The starting design was a 119-residue nanobody that sat with all three CDR loops against an Acidobacteriota bacterium DNA binding HTH domain-containing protein.

Target sequence: MAEQNLNGRLYQIVDELVCRGVTLEQARREFERQFIVASLKSNRGNFCRSARSLGVHRNTLRNKVSDLGIGAEDYDLPGRRQPRRRGRPVNGAAVPEAPTS

Starting design: QVQLVESGGGLVQAGGTLKLSCAASGSGPTIYIMAWYRQAPGKQRELVASIHGNGRTDYADSVKGRFTISKDNAENTLYLRMNSLKPEDTAVYYCKADALYLGRELEYWGQGTQVTVSS

A model of the two together, with the target as the first chain:
């Protein structure tokens, strides 16, 4: 089923973000994060190839990855066991038990 | 990883004023909504007020005209100014943040701060 072309789908996403009160800077930050992670996945974690495909210098890519909080686990291939940092829950104090529907 | 720390709670007489603060720290996820919730003993947690990235605010009917939510983007701090406090406002007040990260929508909660309004 062909629902929409790429541009139409992007339009709907942007409209939703605006309706949720997302600012341009917030949207740009999240889009950039997802774009960079997709490129790193496509290039099997190779920063030099990813920087080239993204149109940036590799040092620029490293800075963006750091500033956006992207870790290796965000782009590593599925099915590989990775060493985990010991005992670090993702923000344990914000565990979903707080919200009740 | 985002951390939220509330402060400013305490004991106050009816008709009084308090200002709650919630300092947000950490990096990574993009926070786009912040809110105050409260939970009184024996009741379900309820939304008090929310503020969006674009400045839009929403308030529970019970607090409209008495409470004001605001955010200092430079200090990444959420505020709730509570005027004309009533005993019914007695509750633990929680700060909440909604955030985006790699296609996920994440929720973060503070530990809460007690507000007690005496008659």
């Amino acid at each position: 089923m062909a629902e929409q072309n790429l541009n139409g789908r992007l339009y709907q996403i942007v409209d939703e973000l605006v309706c949720r009160g997302v600012t341009l800077e917030q949207a740009r930050r999240e889009f950039e994060r997802q774009f960079i992670v997709a490129s790193l996945k496509s290039n099997r974690g190779n920063f030099c190839r990813s920087a080239r495909s993204l149109g940036v210098h590799r040092n620029t890519l490293r800075n963006k990855v750091s500033d956006l909080g992207i870790g290796a686990e965000d782009y590593d291939l599925p099915g590989r066991r990775q060493p985990r940092r010991r005992g670090r829950p993702v923000n344990g104090a914000a565990v979903p038990e707080a919200p009740t529907s | 990883q985002v951390q939220l720390v509330e402060s400013g709670g305490g004991l106050v007489q009816a008709g009084g004023t308090l200002k709650l603060s919630c300092a947000a720290s950490g990096s990574g996820p993009t926070i786009y909504i912040m809110a105050w919730y409260r939970q009184a003993p024996g009741k379900q947690r309820e939304l008090v007020a929310s503020i969006h990235g674009n400045g839009r605010t929403d308030y529970a009917d019970s607090v409209k005209g008495r409470f004001t939510i605001s955010k200092d983007n430079a200090e990444n701090t959420l505020y709730l100014r509570m005027n004309s406090l009533k005993p019914e406002d007695t509750a633990v007040y929680y700060c909440k943040a909604d955030a985006l990260y790699l296609g996920r929508e994440l929720e973060y909660w503070g530990q809460g701060t007690q507000v007690t309004v005496s008659s």

Every structure and binding outcome here came from prediction, not measurement. Numbering runs sequentially along each chain, without an antibody scheme.

CDR1 lay across target R20, V22, Q26, R29 and R33. CDR2 hydrogen-bonded to the target backbone from C19 to G21, where a helix runs into a loop. CDR3 covered the target's helical E30, R33, Q34 and V37 and reached R20, G69 and D74. Each variant was made from, and compared with, the best design so far, called the reference. Edited positions are always the binder's.

The short version for T to V at position 30 with E to D at position 105 was likely worse binding. Valine packed against target Q26 and R29 but lacked threonine's hydrogen bond to R33. Because aspartate preserved the salt bridge to target R20, the missing hydroxyl seemed the likelier cause, although neither edit was isolated.

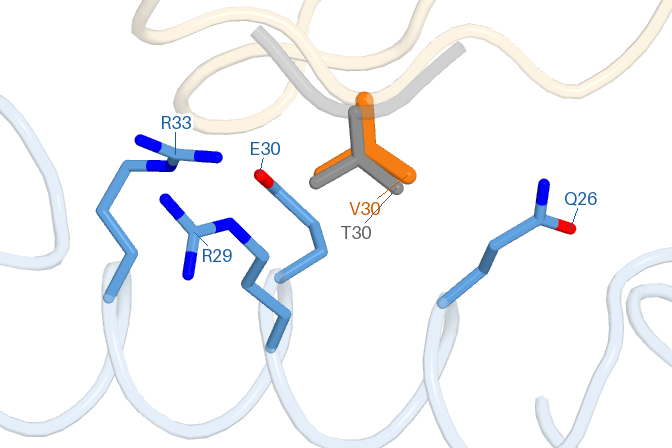
T to V at position 30, with the old side chain gray, the new one orange and target Q26, R29, E30 and R33 blue. The close-ups each come from a single predicted structure, whose polar contacts are dashed; the discussion ignores those that don't recur across predictions.

The variant with G to D at position 103 showed a predicted gain in affinity. Glycine had only grazed target E30 and Q34, and aspartate made no lasting contact, but neighboring binder L102 gained a backbone hydrogen bond to Q34. Replacing flexible glycine may have steadied CDR3. This variant became the reference.

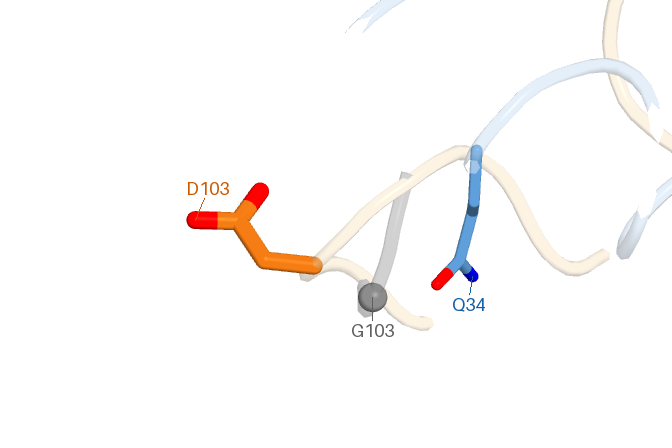
G to D at position 103, with target Q34.

With T to P at position 30, the binder was expected to bind far less tightly. No reliable pose emerged. Proline has no hydroxyl to bond with target R33, and its ring may also have distorted CDR1.

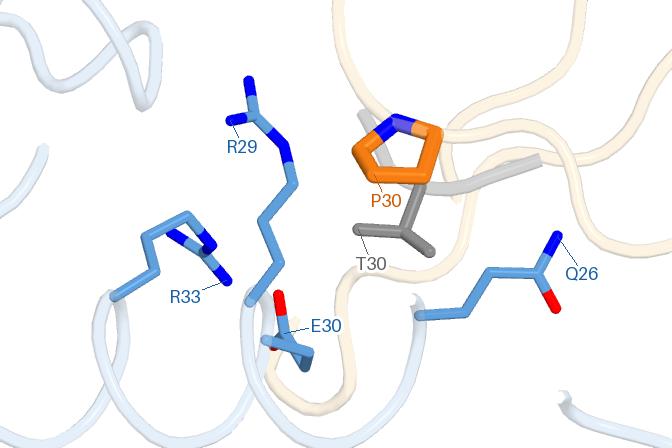
T to P at position 30, with target Q26, R29, E30 and R33.

For Y to H at position 101 with Y to R at position 108, the likely result was much worse binding. The binder could not be placed confidently. Its Y101 had packed against target R33 and D74 and hydrogen-bonded to D74 and the G69 backbone, which the shorter histidine might not reach. Binder Y108 had made no stable contact, though its edit could have contributed.

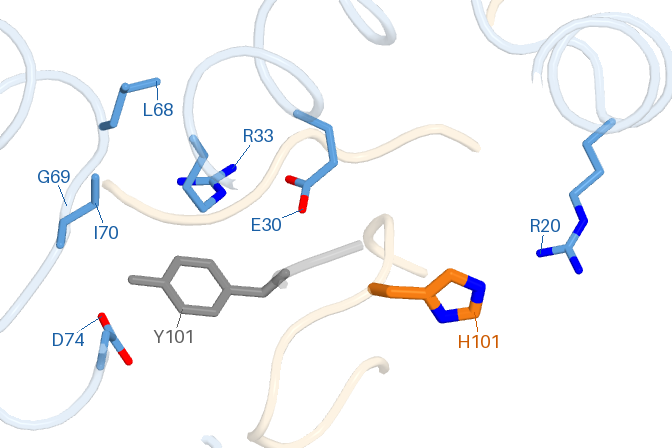
Y to H at position 101, laid onto the reference pose, with target R33, G69 and D74.

Assessed against the target, G to H at position 53 gave a large loss in computed affinity. Glycine had bonded backbone to backbone with target G21. The variant's pose was uncertain, but so close an approach may have left no room for a ring.

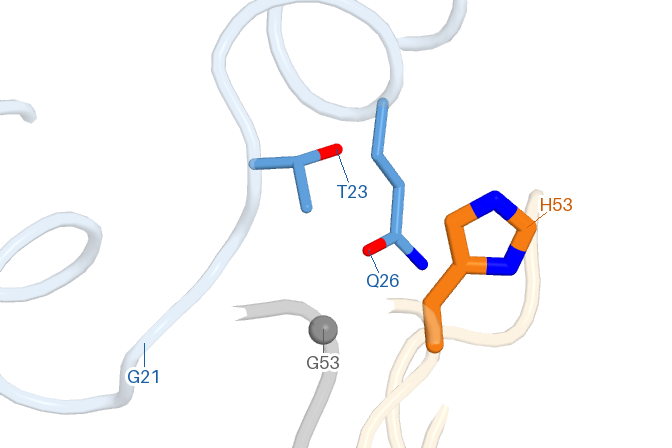
G to H at position 53, with target G21, T23 and Q26.

With T to L at position 30 and Y to F at position 32, much weaker binding was expected. Both edits removed hydroxyls from residues that, in the reference, hydrogen-bonded to target arginines, R33 and R20 respectively. No dependable pose was found, and either loss could have mattered.

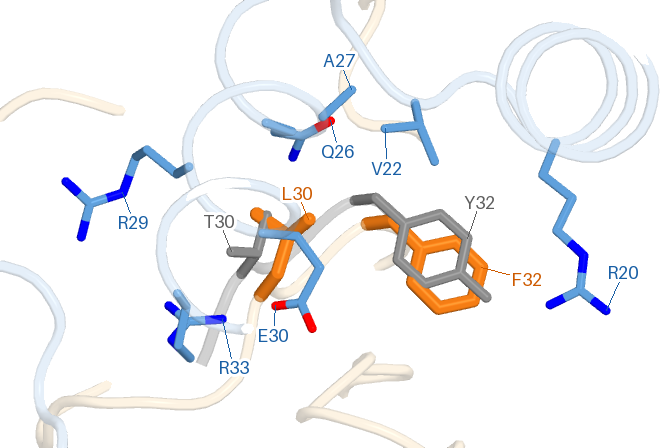
T to L at position 30 and Y to F at position 32, with target R20, V22, Q26 and R33.

In short, G to L at position 28 with E to G at position 107 likely made binding far worse. The binder's G28 backbone had bonded to target R29 and R33, whereas its E107 had no regular partner. Leucine might have crowded CDR1, or glycine loosened CDR3, but the pose was too uncertain to tell.

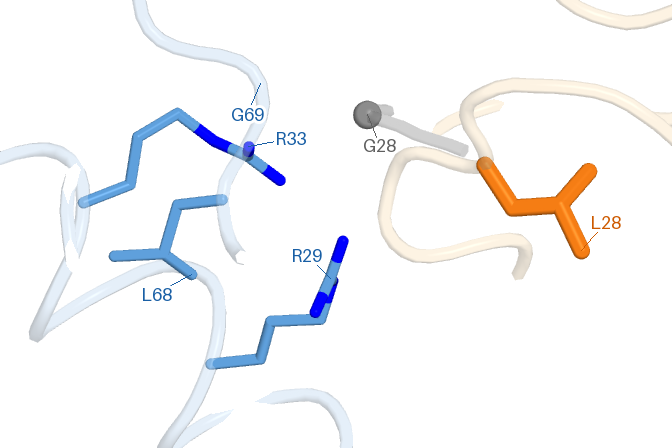
G to L at position 28, laid onto the reference pose, with target R29, R33, L68 and G69.

The variant with H to Y at position 52 and E to D at position 105 showed a large predicted loss in affinity. Tyrosine rested against target G21 without histidine's hydrogen bond to the R20 backbone, and this time aspartate lost the salt bridge. Releasing target R20 at both backbone and side chain plausibly explained the drop.

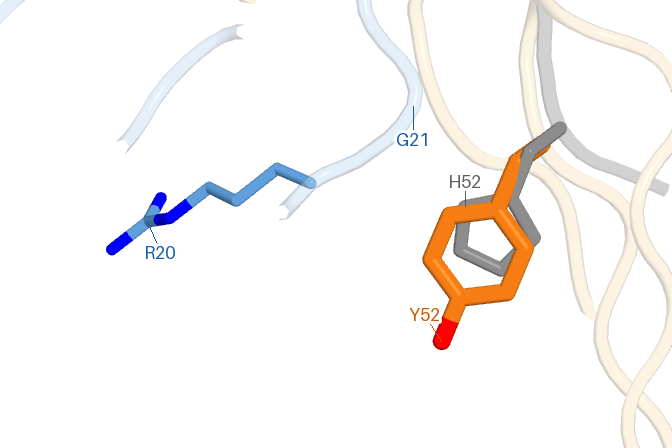
H to Y at position 52, with target R20 and G21.

With Y to L at position 32, the binder was expected to bind less tightly. Tyrosine had engaged target R20 and V22, whereas leucine met Q26 in a shifted pose. Binder R104 gained a salt bridge to target D74, but binder H52, G53 and L100 lost their respective contacts with target R20, G21 and E30. The tyrosine therefore seemed to help orient the nanobody.

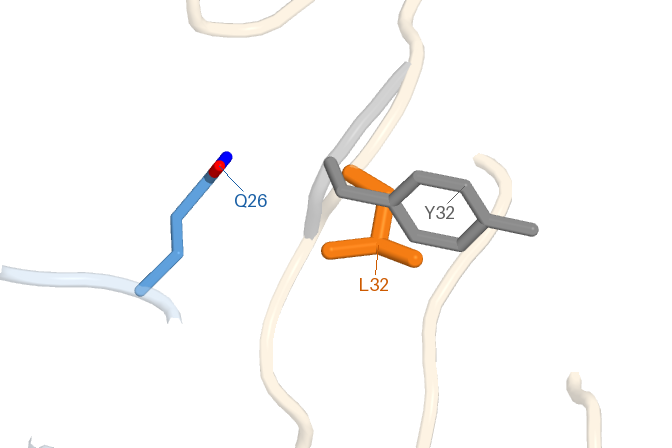
Y to L at position 32, with the old binder laid onto the new pose beside target Q26.

The verdict on T to V at position 30 with L to Y at position 106 was likely much worse binding. No trustworthy pose resulted. Valine again removed the hydroxyl that bonded to target R33. Binder L106 had lacked a stable contact, so any harm from its replacement may have been indirect.

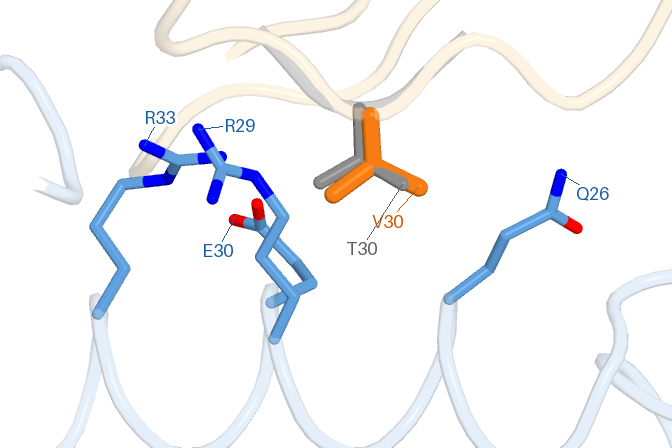
T to V at position 30, laid onto the reference pose, with target Q26, R29 and R33.

The variant with T to I at position 30 fell sharply in predicted affinity, and its placement was unresolved. Isoleucine branches as threonine does but is larger and nonpolar, suggesting that branching could not substitute for the hydrogen bond to target R33.

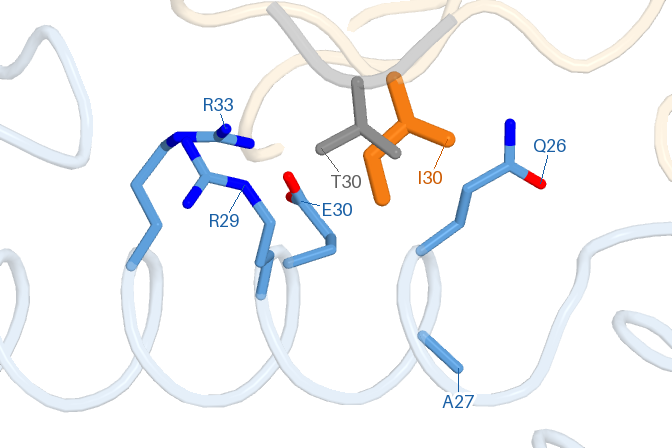
T to I at position 30, with target Q26, R29, E30 and R33.

With N to I at position 54 and R to G at position 56, the binder was expected to hold far less tightly. Asparagine had nestled against target G21 and bonded to it through the backbone, while arginine had bonded to the target C19 backbone. No convincing pose remained, and either edit might have unsettled CDR2.

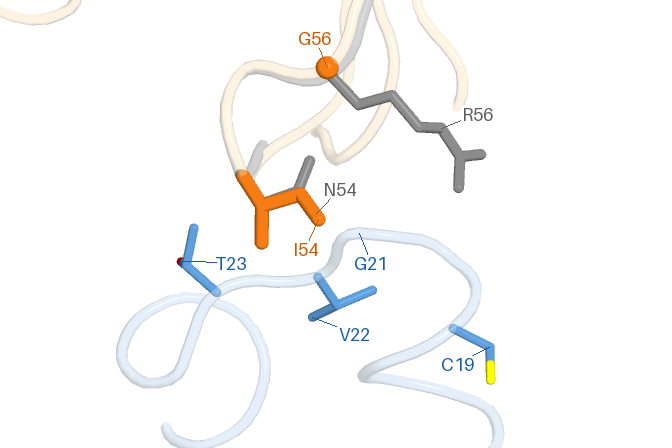
N to I at position 54 and R to G at position 56, laid onto the reference pose, with target C19 and G21.

The short version for E to T at position 105 was likely far worse binding. The complex could not be modelled reliably. Short, neutral threonine cannot replace glutamate's salt bridge to target R20, which probably accounted for the loss.

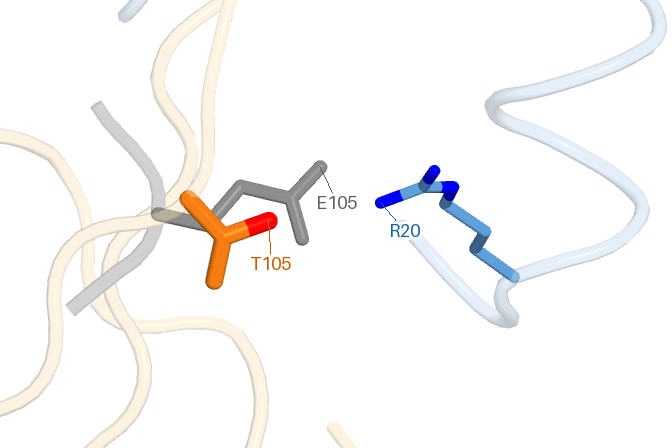
E to T at position 105, with target R20.

Assessed against the target, N to Q at position 54 left computed affinity about the same. Glutamine kept the contacts with target G21, added packing against V22 and T23, and hydrogen-bonded to the V22 backbone. The extra contacts brought no evident benefit, and the edit was not kept.

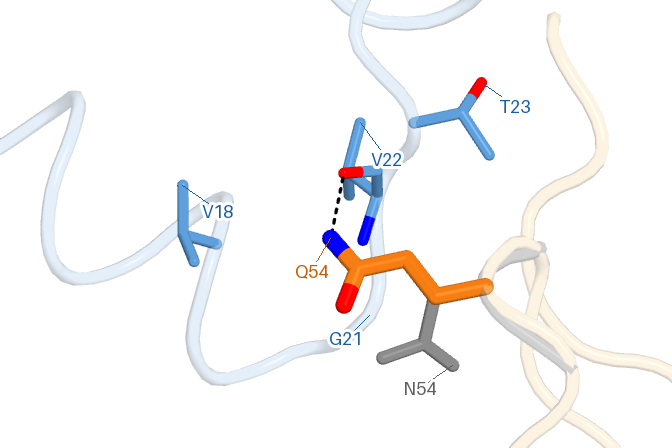
N to Q at position 54, with target G21, V22 and T23.

With I to R at position 33 and H to R at position 52, the binder was expected to bind more tightly. Binder R52 retained the hydrogen bond to the target R20 backbone and added packing against R20 and G21, while binder R33, like the isoleucine before it, made no persistent contact. The longer side chain at position 52 may have helped, but the edits were not separated. Both entered the reference.

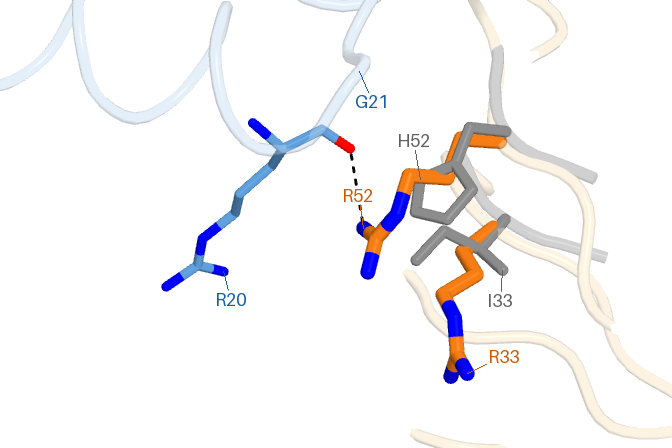
H to R at position 52 and I to R at position 33, with target R20 and G21.

For Y to W at position 101, the likely result was worse binding. Tryptophan still lay against target R33 but lost the packing with D74 and the hydrogen bonds to D74 and G69. A larger ring apparently could not replace tyrosine's hydroxyl and fit.

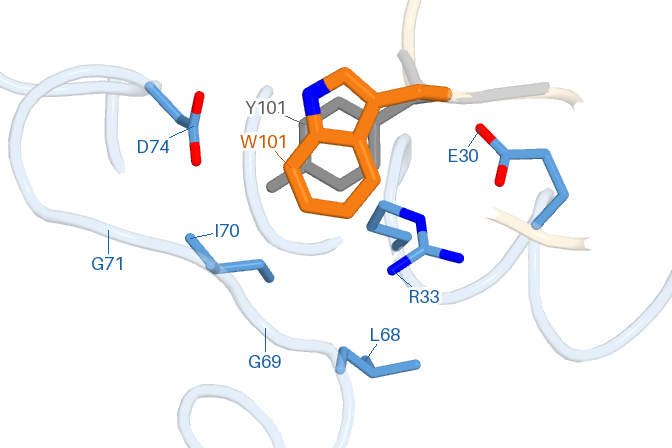
Y to W at position 101, with target R33, G69 and D74.

The best design overall carried I to R at position 33, H to R at position 52 and G to D at position 103. It was predicted to bind far better than the start, with moderate confidence in its modelled interface.

Final design: QVQLVESGGGLVQAGGTLKLSCAASGSGPTIYRMAWYRQAPGKQRELVASIRGNGRTDYADSVKGRFTISKDNAENTLYLRMNSLKPEDTAVYYCKADALYLDRELEYWGQGTQVTVSS

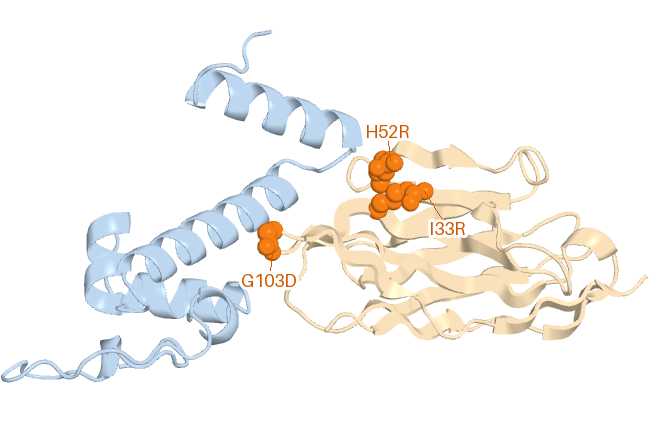
The whole final complex, with the target pale blue, the binder pale orange and side chains that differ from the start as orange spheres.

The predictions favored a binder that met the target's charged residues with well-placed polar groups: threonine at position 30 for target R33, tyrosine at 101 for target D74 and the G69 backbone, and glutamate at 105 for target R20. Tyrosine at 32 packed against target R20 and V22, and the unedited leucines at 100 and 102 covered the target helix from E30 to V37.

Around target G21, the predictions favored glycine at position 53 and accepted asparagine or glutamine at 54. They also favored arginines at 33 and 52 as a pair, and aspartate at 103 despite its lack of steady contact. They argued against nonpolar residues at 30, leucine at 32, bulk at 53, other rings at 101 and loss of charge at 105.